Engineer: The target is PCQ3_109 from Streptomyces, possibly one domain of it: MNEERITTLTNQAATLSAQRNTVTTSLKDIAADMWHEGLHNVRDLGRRTGLSRATLYTALRERGIEPTNREK

The starting nanobody, numbered sequentially, is: EVQLLESGGGEVQPGGSLRLSCAASGFTFSDSRMHWYRQAPGKQREWVSTISDYGYTYNAESVKGRFTISRDNAKNTLYLQMSSLRAEDTAVYYCARFDLGLILTTVWGQGTLVTVKP

The two are predicted to dock like this:
């Protein structure tokens, strides 16, 4: 096992993981902002943000929103 | 050059209050979503609170009802009002701006230490 290469790859992964977390947090915040602007449809939020329905329900609840089921 | 400078940290007793400030420069503050994060010793940095450019606020479950994020766009300043402080709130607190332009970058301040004495 090449310890130096593993350390380098680990640092690269940490950087990418931090960027992914930033993007994910931003998408969750954007979804909540869209809800406050009147978009009360989790399926539509999913189409616009790329977040799964499960992630959206969690994210909206974390942000003080209880989503209603408006779609079939 | 984007700069974020946190202040207002200190030592408090459980149940106490502190107000953190973050002075911002080098970007259009009023158009930016702003965040507070914290990092306790031995832990990863965790999200605390967010305020949108429209003024919508979001809090992590662990601080809901105790912390209030706010902003003063005329002063380019972000605030975190902390109340009912607990030992588990002991951490270095960071304000952050995520620049989601062509190259994703995150700007952090230097942090301000909050210590809640047992």
């Amino acid at each position: 096992m090449n310890e130096e290469r593993i350390t380098t790859l680990t640092n690269q992964a940490a950087t990418l993981s931090a960027q992914r977390n930033t993007v994910t947090t931003s998408l969750k915040d954007i979804a909540a902002d869209m809800w406050h602007e009147g978009l009360h449809n989790v399926r539509d939020l999913g189409r616009r943000t790329g977040l799964s329905r499960a992630t959206l329900y969690t994210a909206l609840r974390e942000r003080g929103i209880e989503p209603t089921n408006r779609e079939k | 050059e984007v700069q974020l400078l946190e202040s207002g940290g200190g030592e408090v007793q459980p149940g106490g209050s502190l107000r953190l400030s973050c002075a911002a420069s080098g970007f259009t503050f009023s158009d930016s979503r702003m965040h507070w994060y914290r990092q306790a010793p031995g832990k990863q940095r965790e999200w605390v609170s967010t305020i949108s450019d429209y003024g919508y606020t979001y809090n992590a479950e662990s601080v809901k009802g105790r912390f209030t994020i706010s902003r003063d766009n005329a002063k380019n300043t972000l605030y975190l009002q902390m109340s009912s402080l607990r030992a588990e709130d002991t951490a270095v607190y960071y304000c952050a701006r995520f620049d989601l332009g062509l190259i994703l970058t995150t700007v952090w301040g230097q942090g301000t230490l909050v210590t809640v004495k047992p």

Analyst: Every structure and outcome I describe is a computed view of the interface, and none is a lab measurement.

Engineer: Can I order Y58Q, in the binder's CDR2, without worrying about losing binding?

Analyst: No, predicted binding drops. Glutamine replaces an aromatic ring with a flexible amide, but neither design has a reliable pose, so I cannot name a lost contact. The starting design remains the template, our best so far.

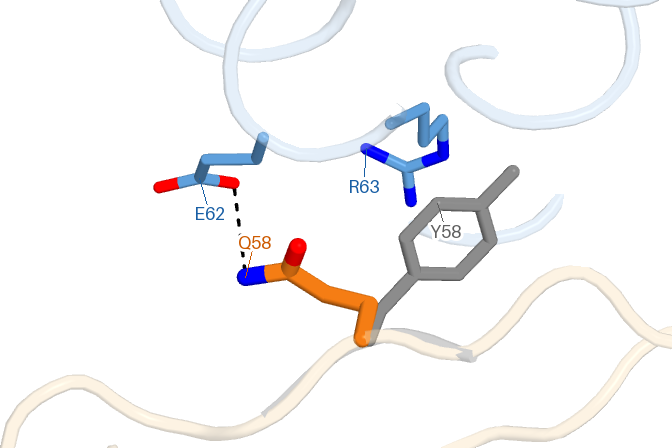
Y58Q near target E62 and R63, with the old binder laid onto the new pose, the old side chain gray, the new one orange and target residues blue. In every panel, a dashed line is a polar contact in that particular model; some don't hold up in repeat predictions, and the text doesn't count them.

Engineer: Predict the direction in which the neighbouring edit N59H shifts affinity.

Analyst: Neither direction; computed affinity is about the same. The binder's placement is uncertain with either amide or imidazole here, and the template keeps N59.

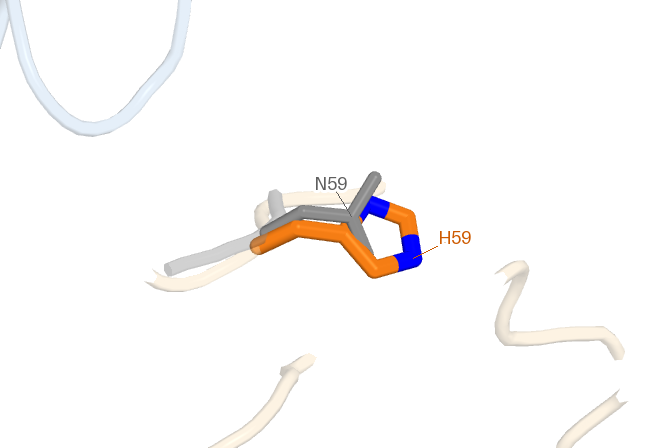
N59H, with no target residue close enough to draw.

Engineer: I'm curious whether Y58V/L104Q holds the target more firmly than the template does.

Analyst: No, less firmly in the prediction. CDR2 loses a ring and CDR3 trades a hydrophobic side chain for a polar one. Without a trustworthy pose, contacts cannot explain the drop.

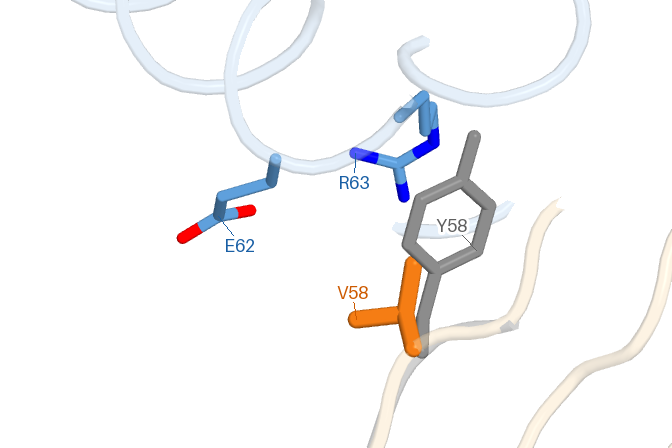
Y58V near target E62 and R63, with the old binder laid onto the new pose.

Engineer: Can I order H35Q, in CDR1, without risking binding?

Analyst: Yes, predicted binding improves greatly. The previously unsettled binder now has a defined pose, with Q35 hydrogen bonding to target S26 and D29, about one helical turn apart. Glutamine's flexible amide both donates and accepts hydrogen bonds, and probably spans this pair better than histidine's rigid ring. This variant becomes the template.

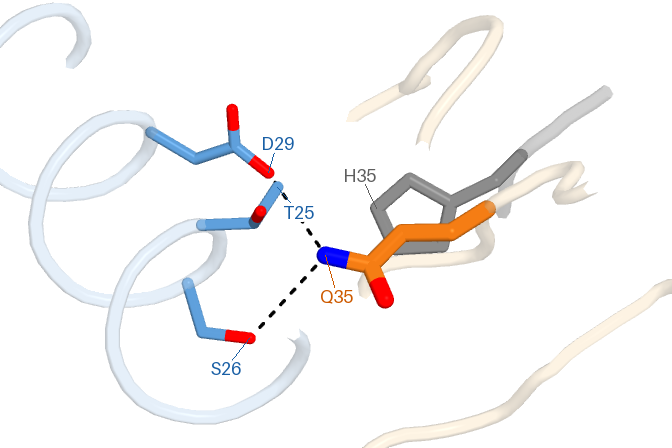
H35Q with target T25, S26 and D29.

Engineer: Which way does Y58E shift affinity?

Analyst: Sharply downward, as modelled. In the template, Y58 lies against target D29, A32, H36 and R63, and hydrogen bonds to both the side chain and backbone of target D33. With glutamate, no dependable pose remains. Losing the ring and bringing negative charge toward two aspartates could both hurt.

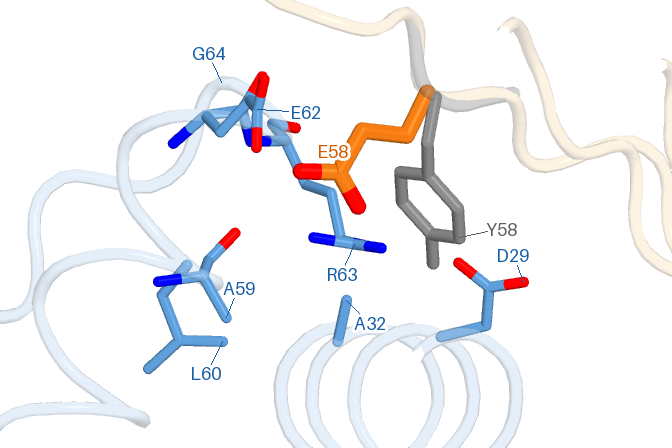
Y58E laid onto the earlier pose, with target residues including D29, A32, E62 and R63.

Engineer: Does S52H, in CDR2, leave the target bound more firmly?

Analyst: No, the predicted hold is far weaker. Serine only grazes target D33, yet histidine leaves the pose unresolved. I infer that there is little room here, so a residue with hardly any contact may still need to be small.

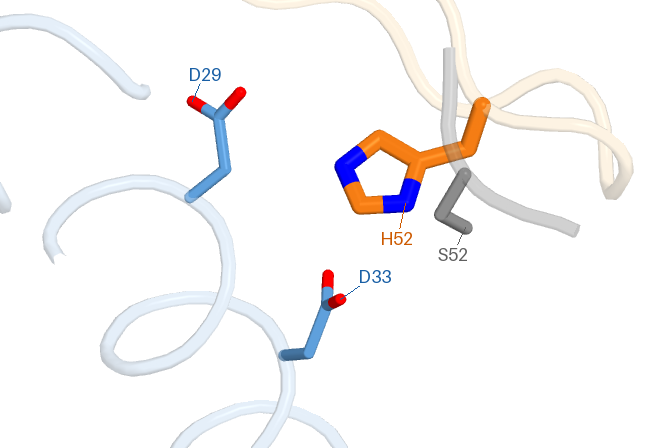
S52H with target D29 and D33.

Engineer: Is F98L, in CDR3, safe to order as far as binding goes?

Analyst: Yes, binding is expected to improve. Phenylalanine rests against target V23 and S26, while leucine keeps only V23. However, the backbones of binder L104 and T106 gain hydrogen bonds to target Q19. Removing the rigid ring may let the loop settle better against the target. F98L joins H35Q in the template.

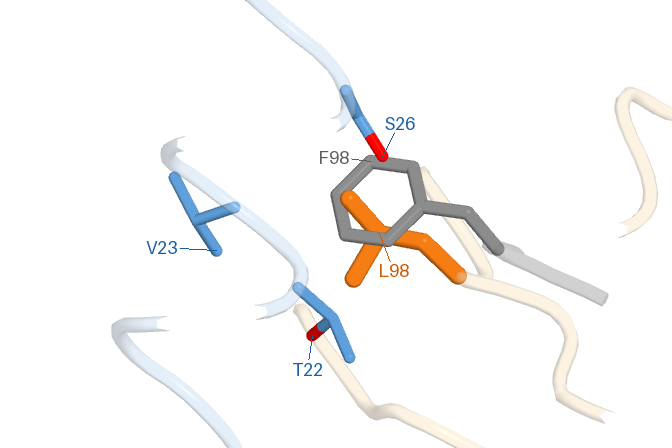
F98L with target T22, V23 and S26.

Engineer: Predict how R33K/Y56I moves affinity.

Analyst: Steeply downward in the prediction. In CDR1, R33 packs against target D29 and forms a salt bridge with target D33. In CDR2, Y56 covers target D33, H36 and E37 and hydrogen bonds to that glutamate. The variant has no reliable placement. Lysine keeps the charge without arginine's flat guanidinium, and isoleucine lacks both ring and hydroxyl, so either edit could be responsible.

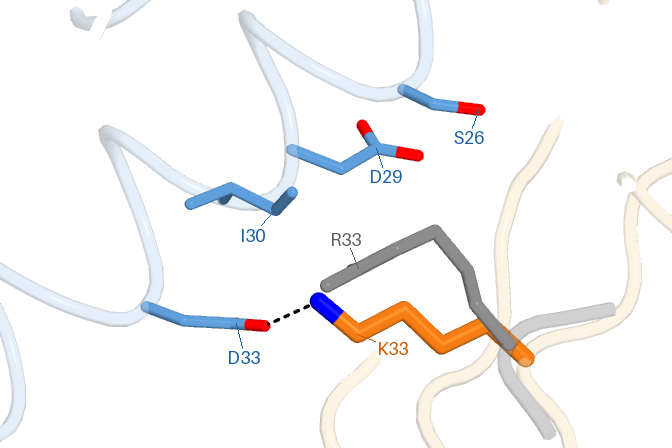
R33K with target S26, D29, I30 and D33.

Engineer: I'd like to know whether Y58I/T106M grips more firmly than the template.

Analyst: No, the modelled grip is much weaker, and the pose becomes uncertain. Isoleucine cannot reproduce Y58's broad aromatic surface or its hydrogen bonds to target D33. In CDR3, T106 sits against target T22 and hydrogen bonds to it and to Q19, and methionine removes its hydroxyl. Both edits sacrifice polar groups, but I cannot separate their effects.

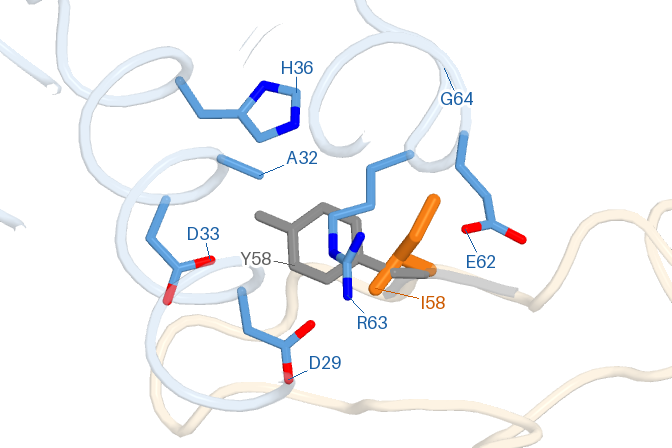
Y58I laid onto the earlier pose, with target residues including D29, A32, D33, H36 and R63.

Engineer: Can I order Q35H/Y56R and expect to keep binding?

Analyst: No, predicted binding falls a long way. Histidine merely brushes target T25, S26 and D29, losing glutamine's hydrogen bonds. R56 still meets target H36 but gives up tyrosine's contacts with D33 and E37. Binder Y37 gains hydrogen bonds to target T25 and the N21 backbone, apparently without compensating. The earlier H35Q result suggests the reversal contributes, while Y56R's share is unknown.

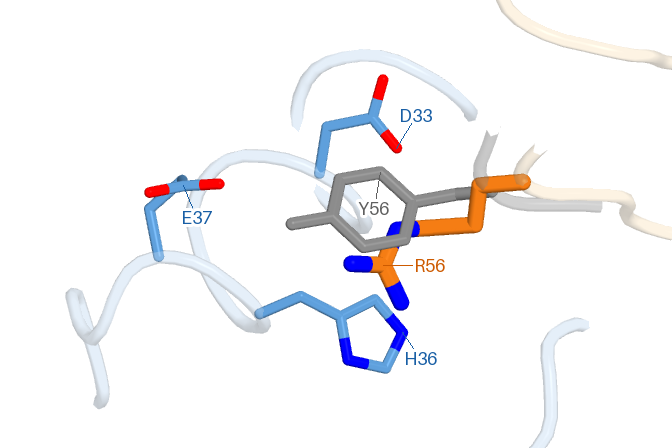
Y56R with target D33, H36 and E37.

Engineer: In which direction does Y54F/Y58E, both in CDR2, take affinity?

Analyst: Downward; a large loss is predicted, with no settled pose. Y54 only skims target E37, whereas Y58 is extensively engaged around target D33. Y58E alone was already very damaging, so this says little about phenylalanine at binder position 54.

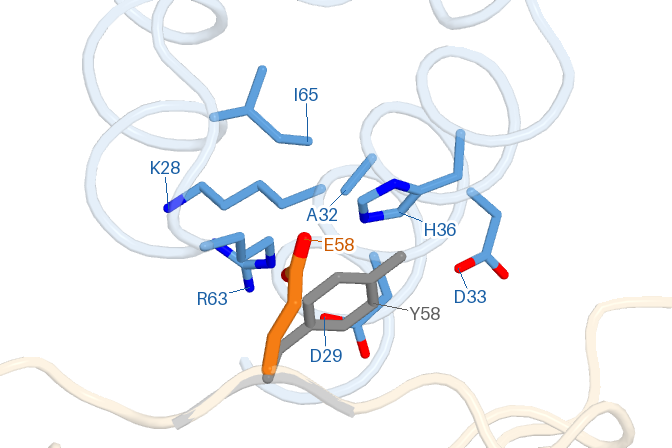
Y58E laid onto the earlier pose, with target residues including K28, D29, A32, D33, H36 and R63.

Engineer: I'm curious whether Y56S leaves the target more firmly bound.

Analyst: No, less firmly, as computed. Serine makes only glancing contact with target D33 and H36, and loses tyrosine's packing and hydrogen bond with target E37. Keeping a hydroxyl seems insufficient without the ring that covers the helix and gives it reach.

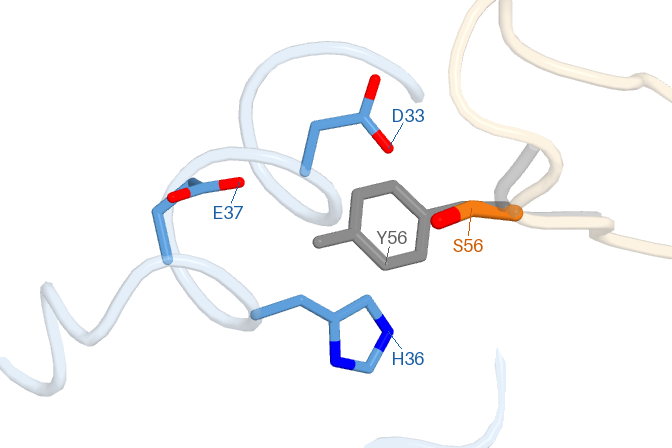
Y56S with target D33, H36 and E37.

Engineer: Could I order Q35R without giving up binding?

Analyst: No, binding is expected to drop severely. Glutamine links target S26 and D29, while arginine yields no convincing pose. A positive charge might look attractive beside aspartate, but the arginine and histidine results together suggest that size and hydrogen bond geometry matter more here.

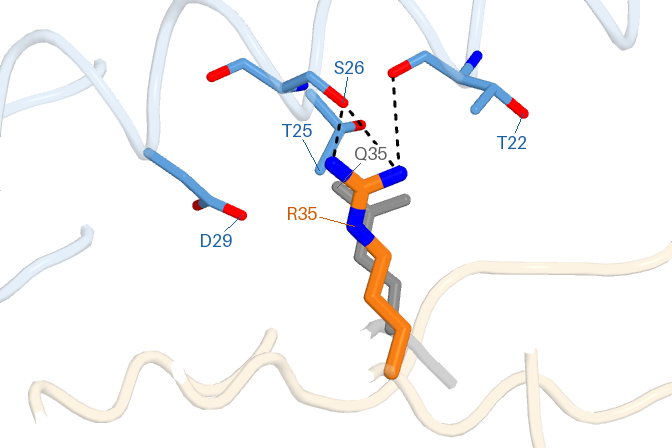
Q35R with target T22, T25, S26 and D29.

Engineer: Predict the direction of the affinity change for R33S.

Analyst: Downward; modelled affinity drops. Serine has no lasting target contact, so the salt bridge to target D33 and the packing against D29 disappear. Target T22 also loses its packing with binder Y37 and W108 and its hydrogen bond with binder T106. Arginine's reach and charge may therefore help seat the wider interface.

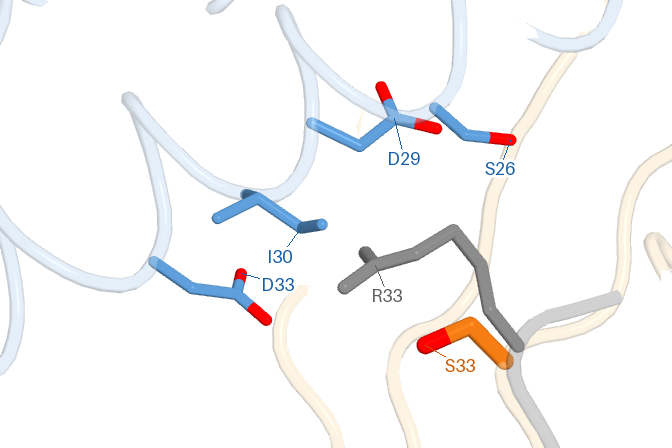
R33S with target S26, D29, I30 and D33.

Engineer: Would R33H/Y56N hold the target more firmly than the template?

Analyst: No, far less firmly by prediction, and without a clear pose. Histidine is shorter than arginine and mostly neutral, a poor salt bridge partner for target D33. Asparagine is unlikely to match tyrosine's coverage of target D33, H36 and E37. Both may contribute, though neither is tried alone.

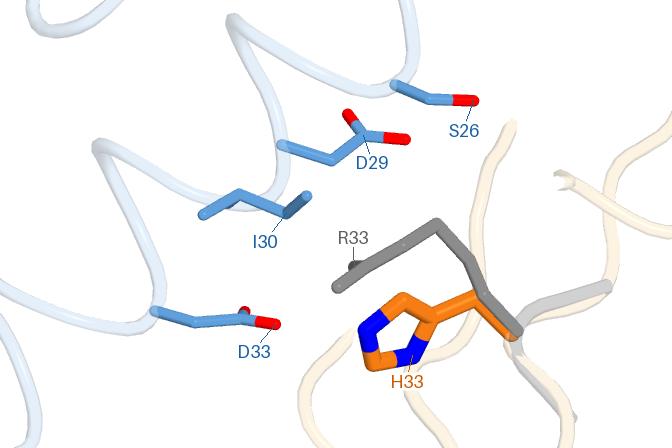
R33H laid onto the earlier pose, with target S26, D29, I30 and D33.

Engineer: Can I order L98Y without worrying about binding?

Analyst: No, computed binding weakens. Tyrosine leans on target S26 instead of V23. Backbone hydrogen bonds also vanish, from binder R45 to target N21 and from binder L104 and T106 to target Q19. As with phenylalanine, an aromatic ring seems to fit less well than leucine.

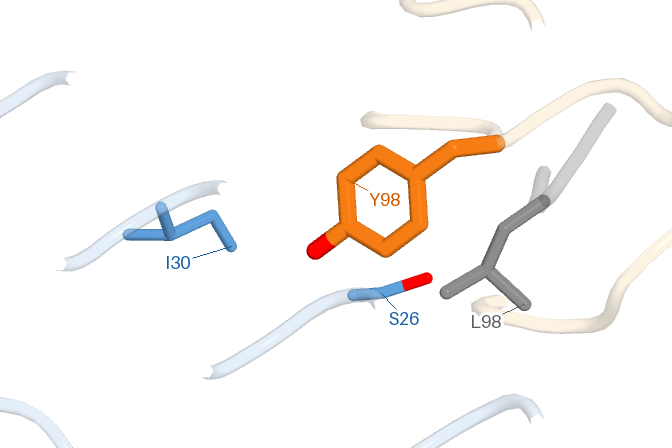
L98Y with target S26 and I30, with the old binder laid onto the new pose.

Engineer: Which way does Y54R/L98M shift affinity?

Analyst: Upward; predicted affinity rises. R54 turns a marginal contact with target E37 into a salt bridge. M98 nestles against target T22, V23 and S26, where leucine reached only V23. Binder Y37 loses its packing with target T22, and binder R45 and L104 lose their backbone hydrogen bonds to target N21 and Q19. Charge pairing and flexible packing plausibly outweigh those losses, but neither edit can take sole credit. Both enter the template.

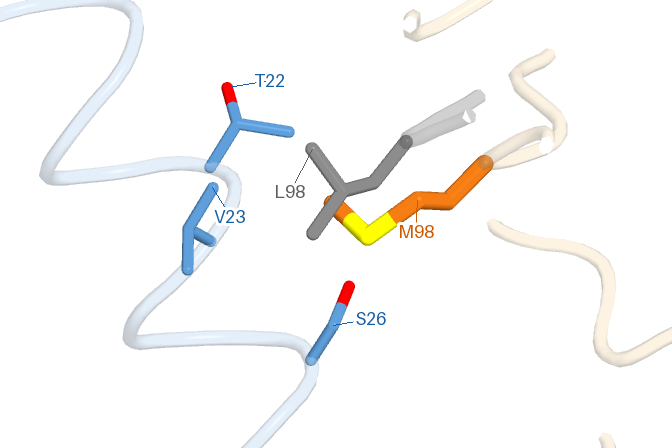
L98M with target T22, V23 and S26.

Engineer: Which design is best overall?

Analyst: H35Q/Y54R/F98M, relative to the start, with far better predicted binding and a confidently modelled interface: EVQLLESGGGEVQPGGSLRLSCAASGFTFSDSRMQWYRQAPGKQREWVSTISDRGYTYNAESVKGRFTISRDNAKNTLYLQMSSLRAEDTAVYYCARMDLGLILTTVWGQGTLVTVKP

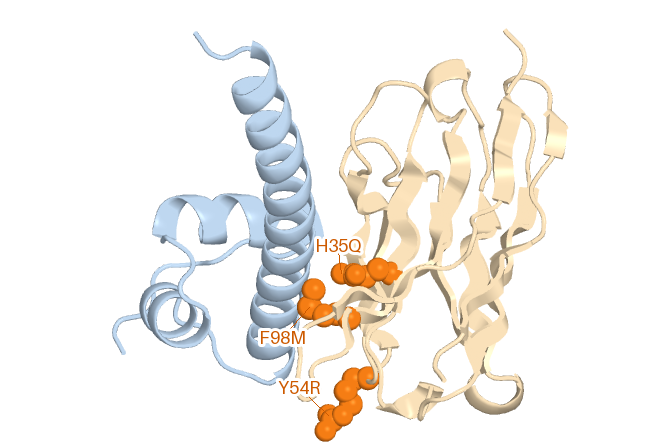
The final complex, with the target pale blue, the binder pale orange and side chains that differ from the start as orange spheres.

Engineer: What does this target want from a binder?

Analyst: The predictions favor hydrogen bond donors, tyrosine rings and well-placed positive charges along the target's acidic helical stretch of D29, D33 and E37. Binder Q35 bridges target S26 and D29, binder R33 pairs with target D33, and binder Y56 and Y58 combine broad packing with hydrogen bonds to target E37 and D33, respectively.

They also favor a nonaromatic hydrophobic side chain at binder position 98, against target V23, with the best result coming from M98 together with R54. Binder T106 adds packing against target T22. Binder T50 engages target D29, and the framework's W47, E61 and K64 meet target E62, though no variant tests those positions.

The predictions argue against rings at binder positions 35 and 98, arginine at 35, bulk at 52, shortening R33, and replacing Y56 or Y58, especially with a negative charge at 58.